Interviewer: The target is Plasmid stabilization system protein: MTYNIEISEDAYKAFKKLQKKNKKQLEIINKKIKEIMENPNHYKPLRNDMKGIRRVHIDKSFVLTYKIDGNTIIIIDFDHHDKIYLINLILESFE

The starting nanobody, numbered sequentially along its chain, is: DVQLVESGGGLVQPGGSLRLSCAASGFTFSRYSMGWFRQAPGKEREFIGAISDSGGTKFYAVSEKGRFTISRDNSKNTLYLQMNSLRPEDTAVYYCAANEDWLLLDGDNAYWGQGTLVTVSS

The two are predicted to dock like this:
């Protein structure tokens, strides 16, 4: 099954910063995106995540998030895992 | 000499469709990723989409919401952008670019076309 890939503005901006600041990490992300295209369901969504968001760890400290919508893989965000988990904790505390 | 020449721009009504072409010469087209960018007056250049060297992988900015389709014909050294459901906000100069990797399409070693103007207006 061939998938189209959509890139959020936030994710694209994060990738462009890496082109200048950490090309090695950008190469790892590219390889991981290729792996996701070959097996999009490999990384399961978290069971409490109603949005179907899937998370892939990069260099142990960073997280790439994506979801699957029909034949499209949507790359949502890339950031340090502390920032992503802190935002989730804050939202859960207030919701 | 490397050349990328966009064509197919013009005036189109809201809701209309337009197909852009980018003719490439001076390099081995089938070995390069290709992409489309646009720049509206007073705005930064915006990524639209990219396609791998073989055409097997297509990348799109989510903001397009599936209205645009990128394709390539390596036998004609030509990149295409099919734009549907056009809106006034799509008015911009559209550029094609080439590089080894889709994430490098606007990097230091990218090749760029001169651009073609698309105007979406009543």

Designer: All structures and effects here come from comparing computed models of the interface, with nothing measured.

Interviewer: The first step is A110P, in the binder's CDR3. What happens?

Designer: Ala110 has no lasting contact with the target, yet the swap is predicted to be strongly deleterious. No reliable binding pose emerges. Contacts don't explain this, though proline may distort the loop.

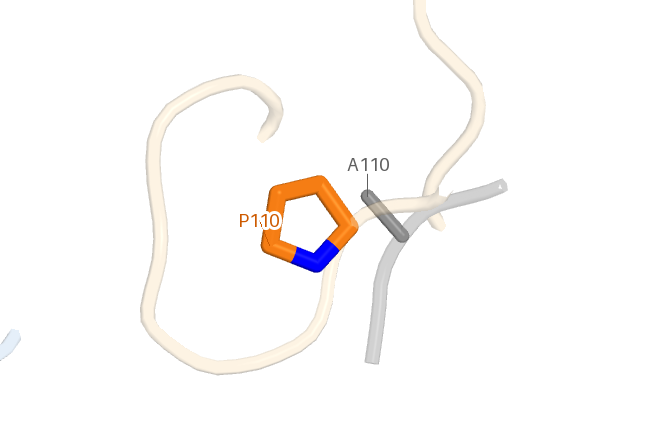
A110P, with the old side chain gray and the new one orange; target residues, blue in close-ups, are too distant to appear here. Only one of the repeated predictions is pictured each time, with dashes for its possible hydrogen bonds; the description keeps to bonds found in a majority of the models.

Interviewer: What about T57S, K58I, D101R and G107A together?

Designer: In CDR2, Thr57 rests against target Met37 and Lys58 pairs backbones with target Ile5. In CDR3, Asp101 hydrogen-bonds to target Asn30 and Gly107 grazes target Gln19. The set is computed to be highly unfavorable, leaving the pose uncertain and no single swap to blame.

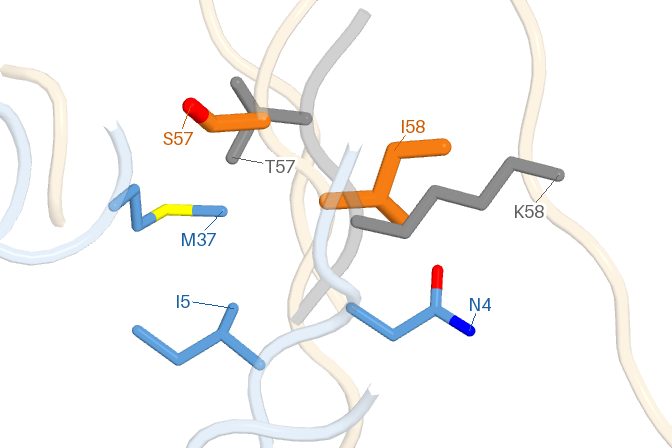
T57S and K58I with target Asn4, Ile5 and Met37.

Interviewer: And D106S, in CDR3?

Designer: Asp106 hydrogen-bonds to target Tyr12 and forms a salt bridge with target Lys16. Serine is predicted to be neutral and is not kept. It bonds to target Tyr12 and Gln19, perhaps offsetting the lost charge pair.

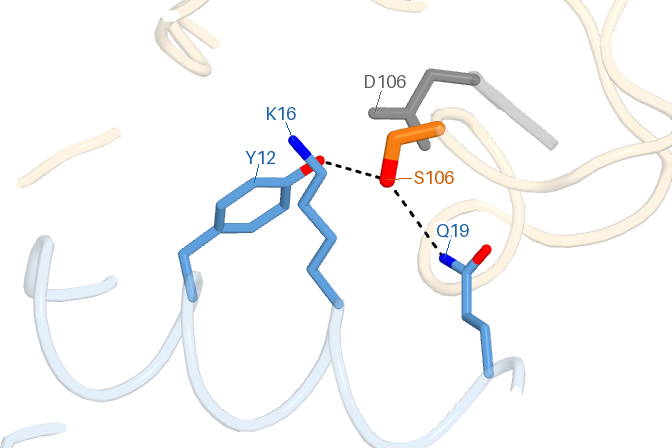
D106S with target Tyr12, Lys16 and Gln19.

Interviewer: How do G56I and L103D fare?

Designer: Gly56 in CDR2 brushes target Thr2, while Leu103 in CDR3 lies against target Phe15, Leu26 and Asn30. The pair is predicted to be severely deleterious, with no dependable pose. Placing a charge in that largely hydrophobic patch is probably costly, although losing the glycine may also matter.

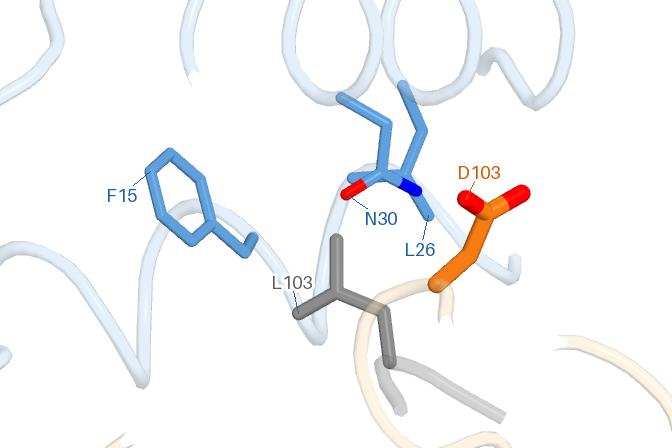
L103D laid onto the earlier design's pose, with target Phe15, Leu26 and Asn30.

Interviewer: What comes of G55D with N109D?

Designer: Neither Gly55 in CDR2 nor Asn109 in CDR3 touches the target consistently. This step is computed to be favorable, giving a new best design so far. Asp55 only skims target Met37, Asp109 stays free, and binder Asp106 gains a hydrogen bond to target Gln19. Extra negative charge may suit this lysine-rich surface, but the two contributions can't be separated.

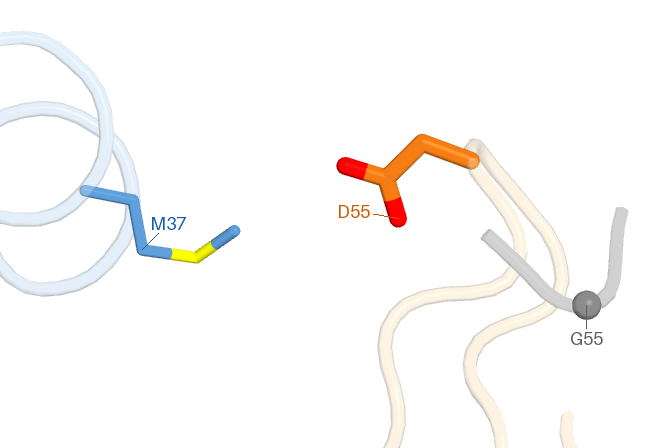
G55D with target Met37, the old binder laid onto the new pose.

Interviewer: With both aspartates carried forward, what does L103Y do?

Designer: Leu103 contacts target Phe15, Leu26 and Asn30, and its backbone bonds to target Gln19. Tyrosine is predicted to be beneficial and joins the best design so far. It trades target Phe15 for Glu27 and keeps the rest. Elsewhere, binder Phe59 reaches target Ile7, and binder Asp106 loses its bond to target Gln19. A large ring with a polar tip plausibly suits this partly greasy, partly polar stretch of helix.

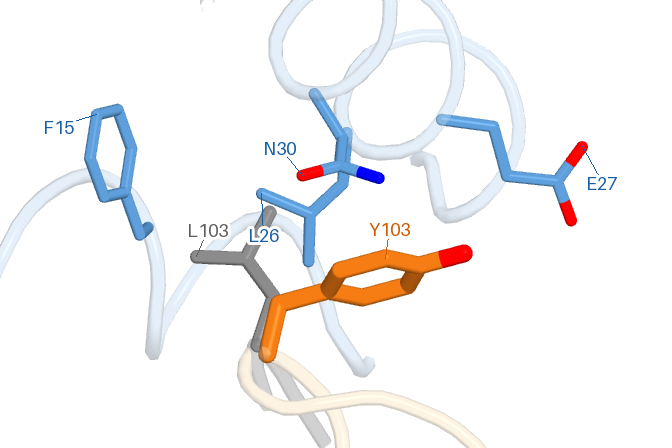
L103Y with target Phe15, Leu26, Glu27 and Asn30.

Interviewer: And G107N, further along that loop?

Designer: The backbone of Gly107 hydrogen-bonds to target Gln19. The swap is computed to be very unfavorable. Asn107 still touches that glutamine, but both it and binder Tyr103 lack their backbone bonds to it. Binder Trp102 leaves target Ile7 and Phe15 for Ile33, suggesting that a side chain here displaces the loop.

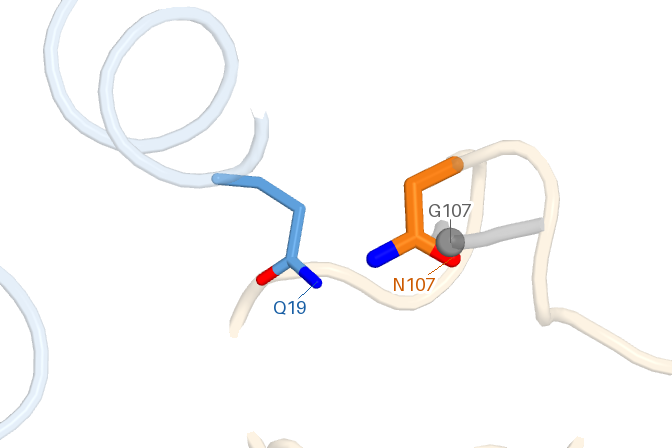
G107N with target Gln19.

Interviewer: What about D55L and Y103H?

Designer: Asp55 now grazes target Lys34, and Tyr103 covers target Leu26, Glu27 and Asn30. Together the swaps are predicted to be strongly deleterious. Leu55 finds no stable partner and His103 loses target Glu27, although binder Asp101 gains a bond to target Asn30. The smaller ring, the lost charge or both could be responsible.

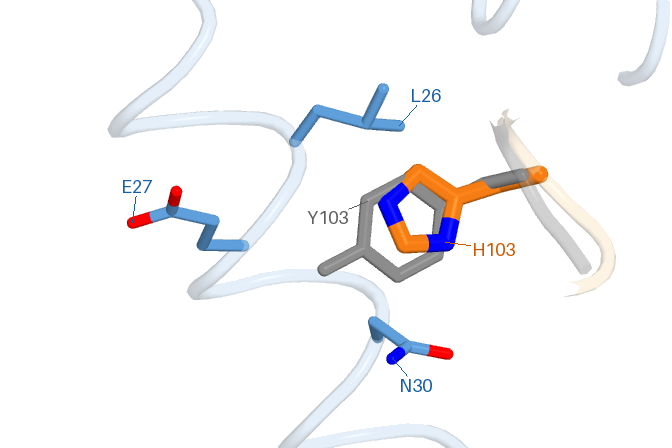
Y103H with target Leu26, Glu27 and Asn30.

Interviewer: The next step combines S54Y, Y103L, D106R and D108E. What is predicted?

Designer: Ser54 in CDR2 hydrogen-bonds to target Lys34, and Tyr103 sits on the target helix around Leu26. Binder Asp106 and Asp108 form salt bridges with target Lys16 and Lys20, respectively. The combination is computed to be highly unfavorable. The binder adopts a different pose, with Tyr54 on target Glu27, Leu103 on target Ile7, Phe15, Asn30 and Ile33, and both bridges gone. Repulsion between arginine and the target's lysines may contribute.

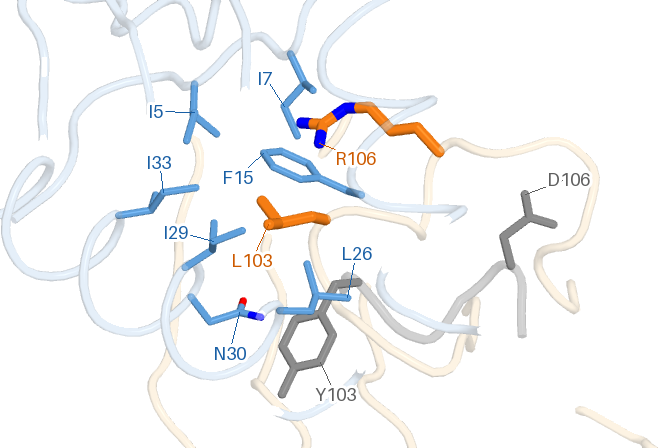
Y103L and D106R with target Ile5, Ile7, Phe15, Leu26, Ile29, Asn30 and Ile33.

Interviewer: And Y103K with D108Q?

Designer: Tyr103 lies over target Leu26, Glu27 and Asn30, while Asp108 pairs with target Lys20. Replacing both is predicted to be severely deleterious. The binder can't be placed with confidence, possibly because it loses a ring and a salt bridge while growing more positive.

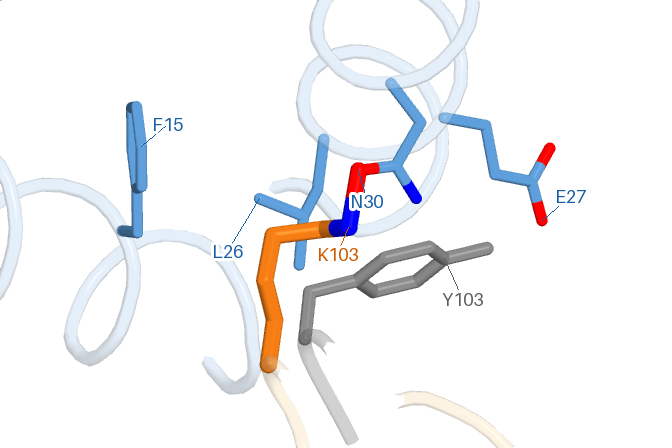
Y103K with target Phe15, Leu26, Glu27 and Asn30.

Interviewer: How about Y103N and D106H?

Designer: Tyr103 has those same contacts, and Asp106 holds target Tyr12 and Lys16. This pair is computed to be very unfavorable. Asn103 touches target Leu26 and bonds to Asn30 but misses Glu27. His106 hydrogen-bonds to target Lys16 and loses Tyr12. Since serine is tolerated at 106, the missing tyrosine ring is the likelier cause, though it isn't tested alone.

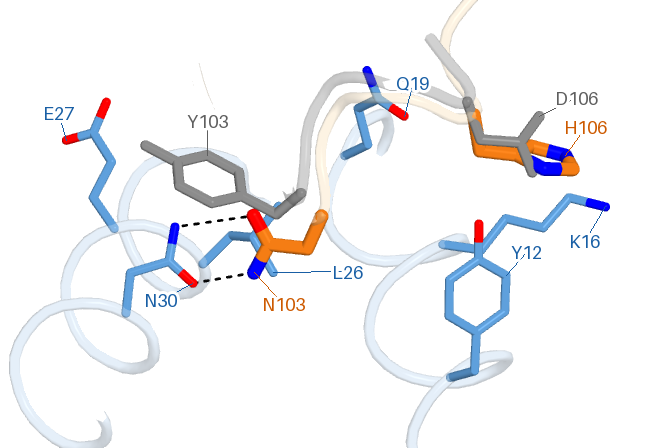
Y103N and D106H with target Tyr12, Lys16, Gln19, Leu26, Glu27 and Asn30.

Interviewer: What do K58W and D108Y give?

Designer: Lys58 makes a backbone bond with target Ile5, and Asp108 bridges to target Lys20. The two aromatics are predicted to be strongly deleterious, and no convincing pose remains. Losing the bridge may hurt, as may the bulk at either site.

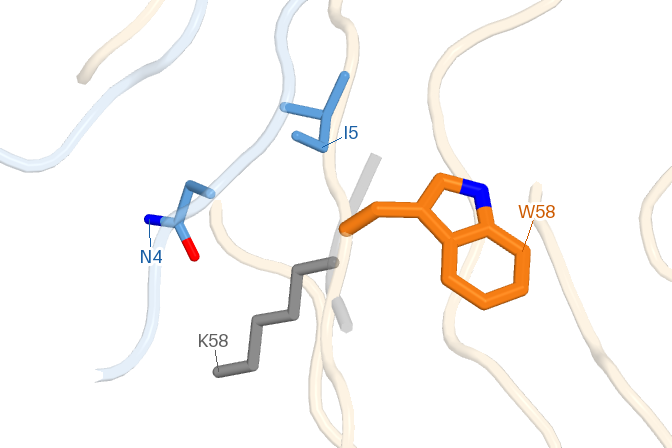
K58W laid onto the earlier design's pose, with target Asn4 and Ile5.

Interviewer: And E100R with D106L?

Designer: Glu100 in CDR3 has no regular partner on the target, whereas Asp106 engages target Tyr12 and Lys16. The step is predicted to be neutral, so neither swap is retained. Arg100 also stays free, and Leu106 nestles among target Tyr12, Phe15, Lys16 and Gln19. That packing seems to balance the lost polar contacts, including the backbone bond from binder Tyr103 to target Gln19.

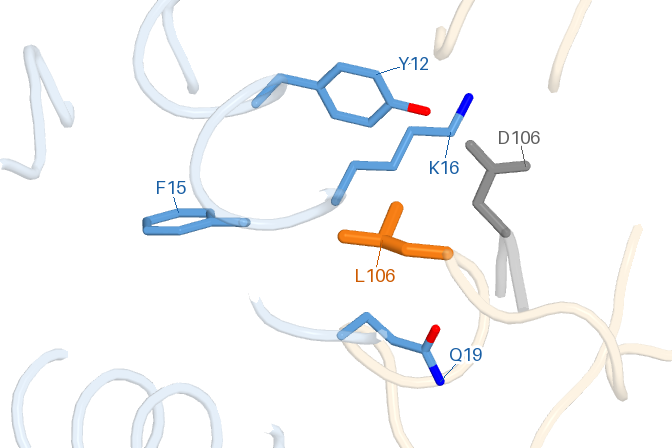
D106L with target Tyr12, Phe15, Lys16 and Gln19.

Interviewer: What happens with K58R, D101L, Y103L and D106L?

Designer: Lys58 pairs with target Ile5, Asp101 brushes target Asn30, Tyr103 covers target Leu26, Glu27 and Asn30, and Asp106 holds target Tyr12 and Lys16. The set is computed to be highly unfavorable. Arg58 keeps the backbone bond, Leu101 makes only glancing contacts, and Leu106 reaches just target Tyr12 and Phe15. Leu103 leaves target Glu27 for Phe15 and Ile29. Binder Trp102 loses target Phe15 and binder Phe59 loses target Ile7, so the leucines may be disrupting the aromatic packing.

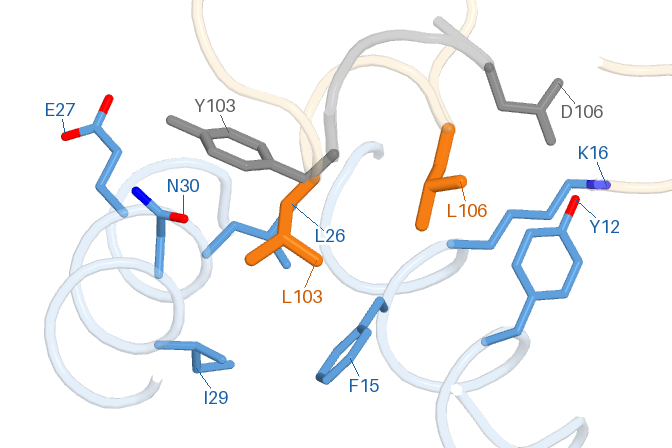
Y103L and D106L with target Tyr12, Phe15, Lys16, Leu26, Glu27, Ile29 and Asn30.

Interviewer: And D106L alone?

Designer: Giving up the bonds from Asp106 to target Tyr12 and Lys16 is predicted to be neutral, and the best design so far stands. Leucine again fits among target Tyr12, Phe15, Lys16 and Gln19. Binder Lys65 picks up target Glu6, while binder Tyr103 loses its backbone bond. It looks like an even trade of polar for nonpolar contact.

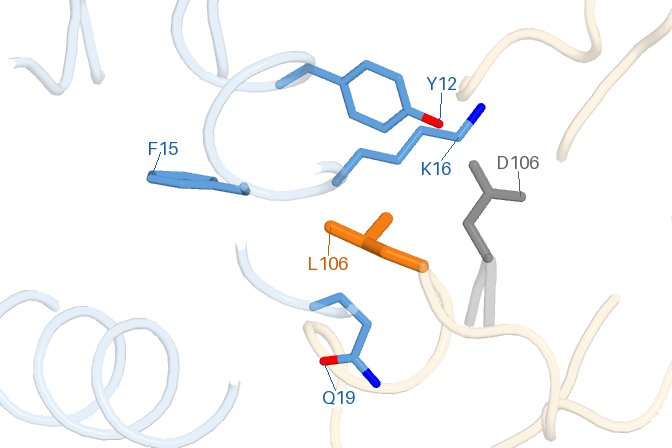
D106L with target Tyr12, Phe15, Lys16 and Gln19.

Interviewer: Back in CDR2, what about T57M and K58Y?

Designer: Thr57 leans on target Met37, and Lys58 pairs backbones with target Ile5. These swaps are computed to be unfavorable. Met57 spreads over target Ile5, Lys34 and Met37, and Tyr58 preserves the pairing, so the contacts don't account for the decline.

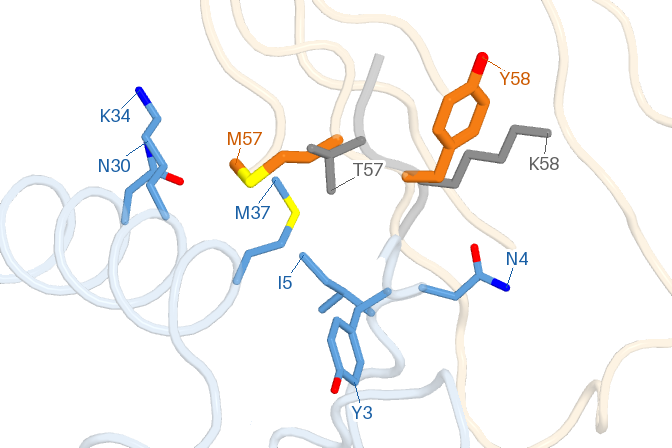
T57M and K58Y with target Tyr3, Asn4, Ile5, Asn30, Lys34 and Met37.

Interviewer: How do D53Y, K58R, L104D and D106L fare together?

Designer: In CDR2, Asp53 has no steady partner and Lys58 bonds to target Ile5. In CDR3, Leu104 rests on target Lys23 and Asp106 holds target Tyr12 and Lys16. The step is predicted to be beneficial, and all four swaps are kept.

Tyr53 makes no lasting contact, and Arg58 retains the backbone bond. Asp104 forms a salt bridge with target Lys23, and Leu106 settles among target Tyr12, Phe15, Lys16 and Gln19. Binder Tyr103 gains target Lys23 but loses its bond to Gln19. With D106L neutral alone, the new bridge is a plausible explanation, though no variant isolates it.

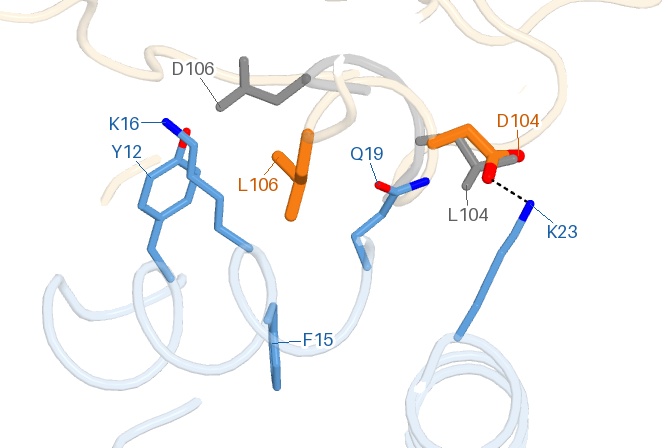
D106L and L104D with target Tyr12, Phe15, Lys16, Gln19 and Lys23.

Interviewer: Which design is best overall?

Designer: The one carrying D53Y, G55D, K58R, L103Y, L104D, D106L and N109D. Relative to the start, that set is computed to be strongly favorable, and the interface is confidently modelled. Its sequence is: DVQLVESGGGLVQPGGSLRLSCAASGFTFSRYSMGWFRQAPGKEREFIGAISYSDGTRFYAVSEKGRFTISRDNSKNTLYLQMNSLRPEDTAVYYCAANEDWYDLLGDDAYWGQGTLVTVSS

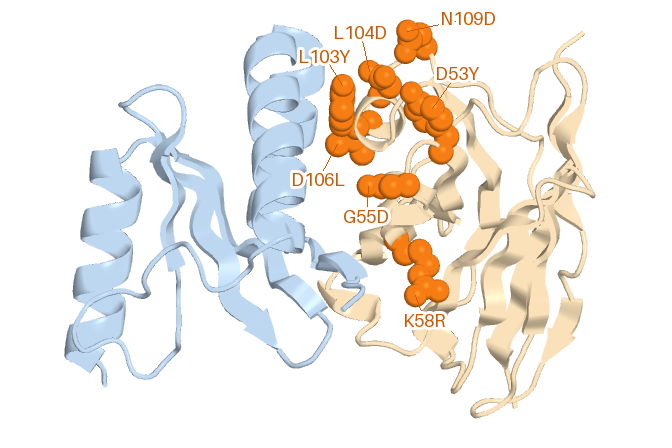
The final complex, with the target pale blue, the binder pale orange and side chains that differ from the start as orange spheres.

Interviewer: So what does this target want from a binder?

Designer: The predictions favor backbone pairing from binder residues 58, 60 and 62 to the target strand at Ile5 and Ile7. Binder Phe59 covers those isoleucines, while binder Phe47 and Thr57 meet target Tyr12 and Met37, respectively.

Against the helices, they favor an aromatic CDR3. Trp102, never varied, contacts target Ile7, Phe15 and Asn30, and tyrosine is the preferred residue tried at 103. Aspartates at binder 104 and 108 pair with target Lys23 and Lys20. Position 106 accepts aspartate, serine or leucine, while 107 prefers glycine to asparagine.

They disfavor proline at 110 and, on evidence from combined swaps only, charged or smaller polar residues at 103, replacing Asp108, and aromatics at 58.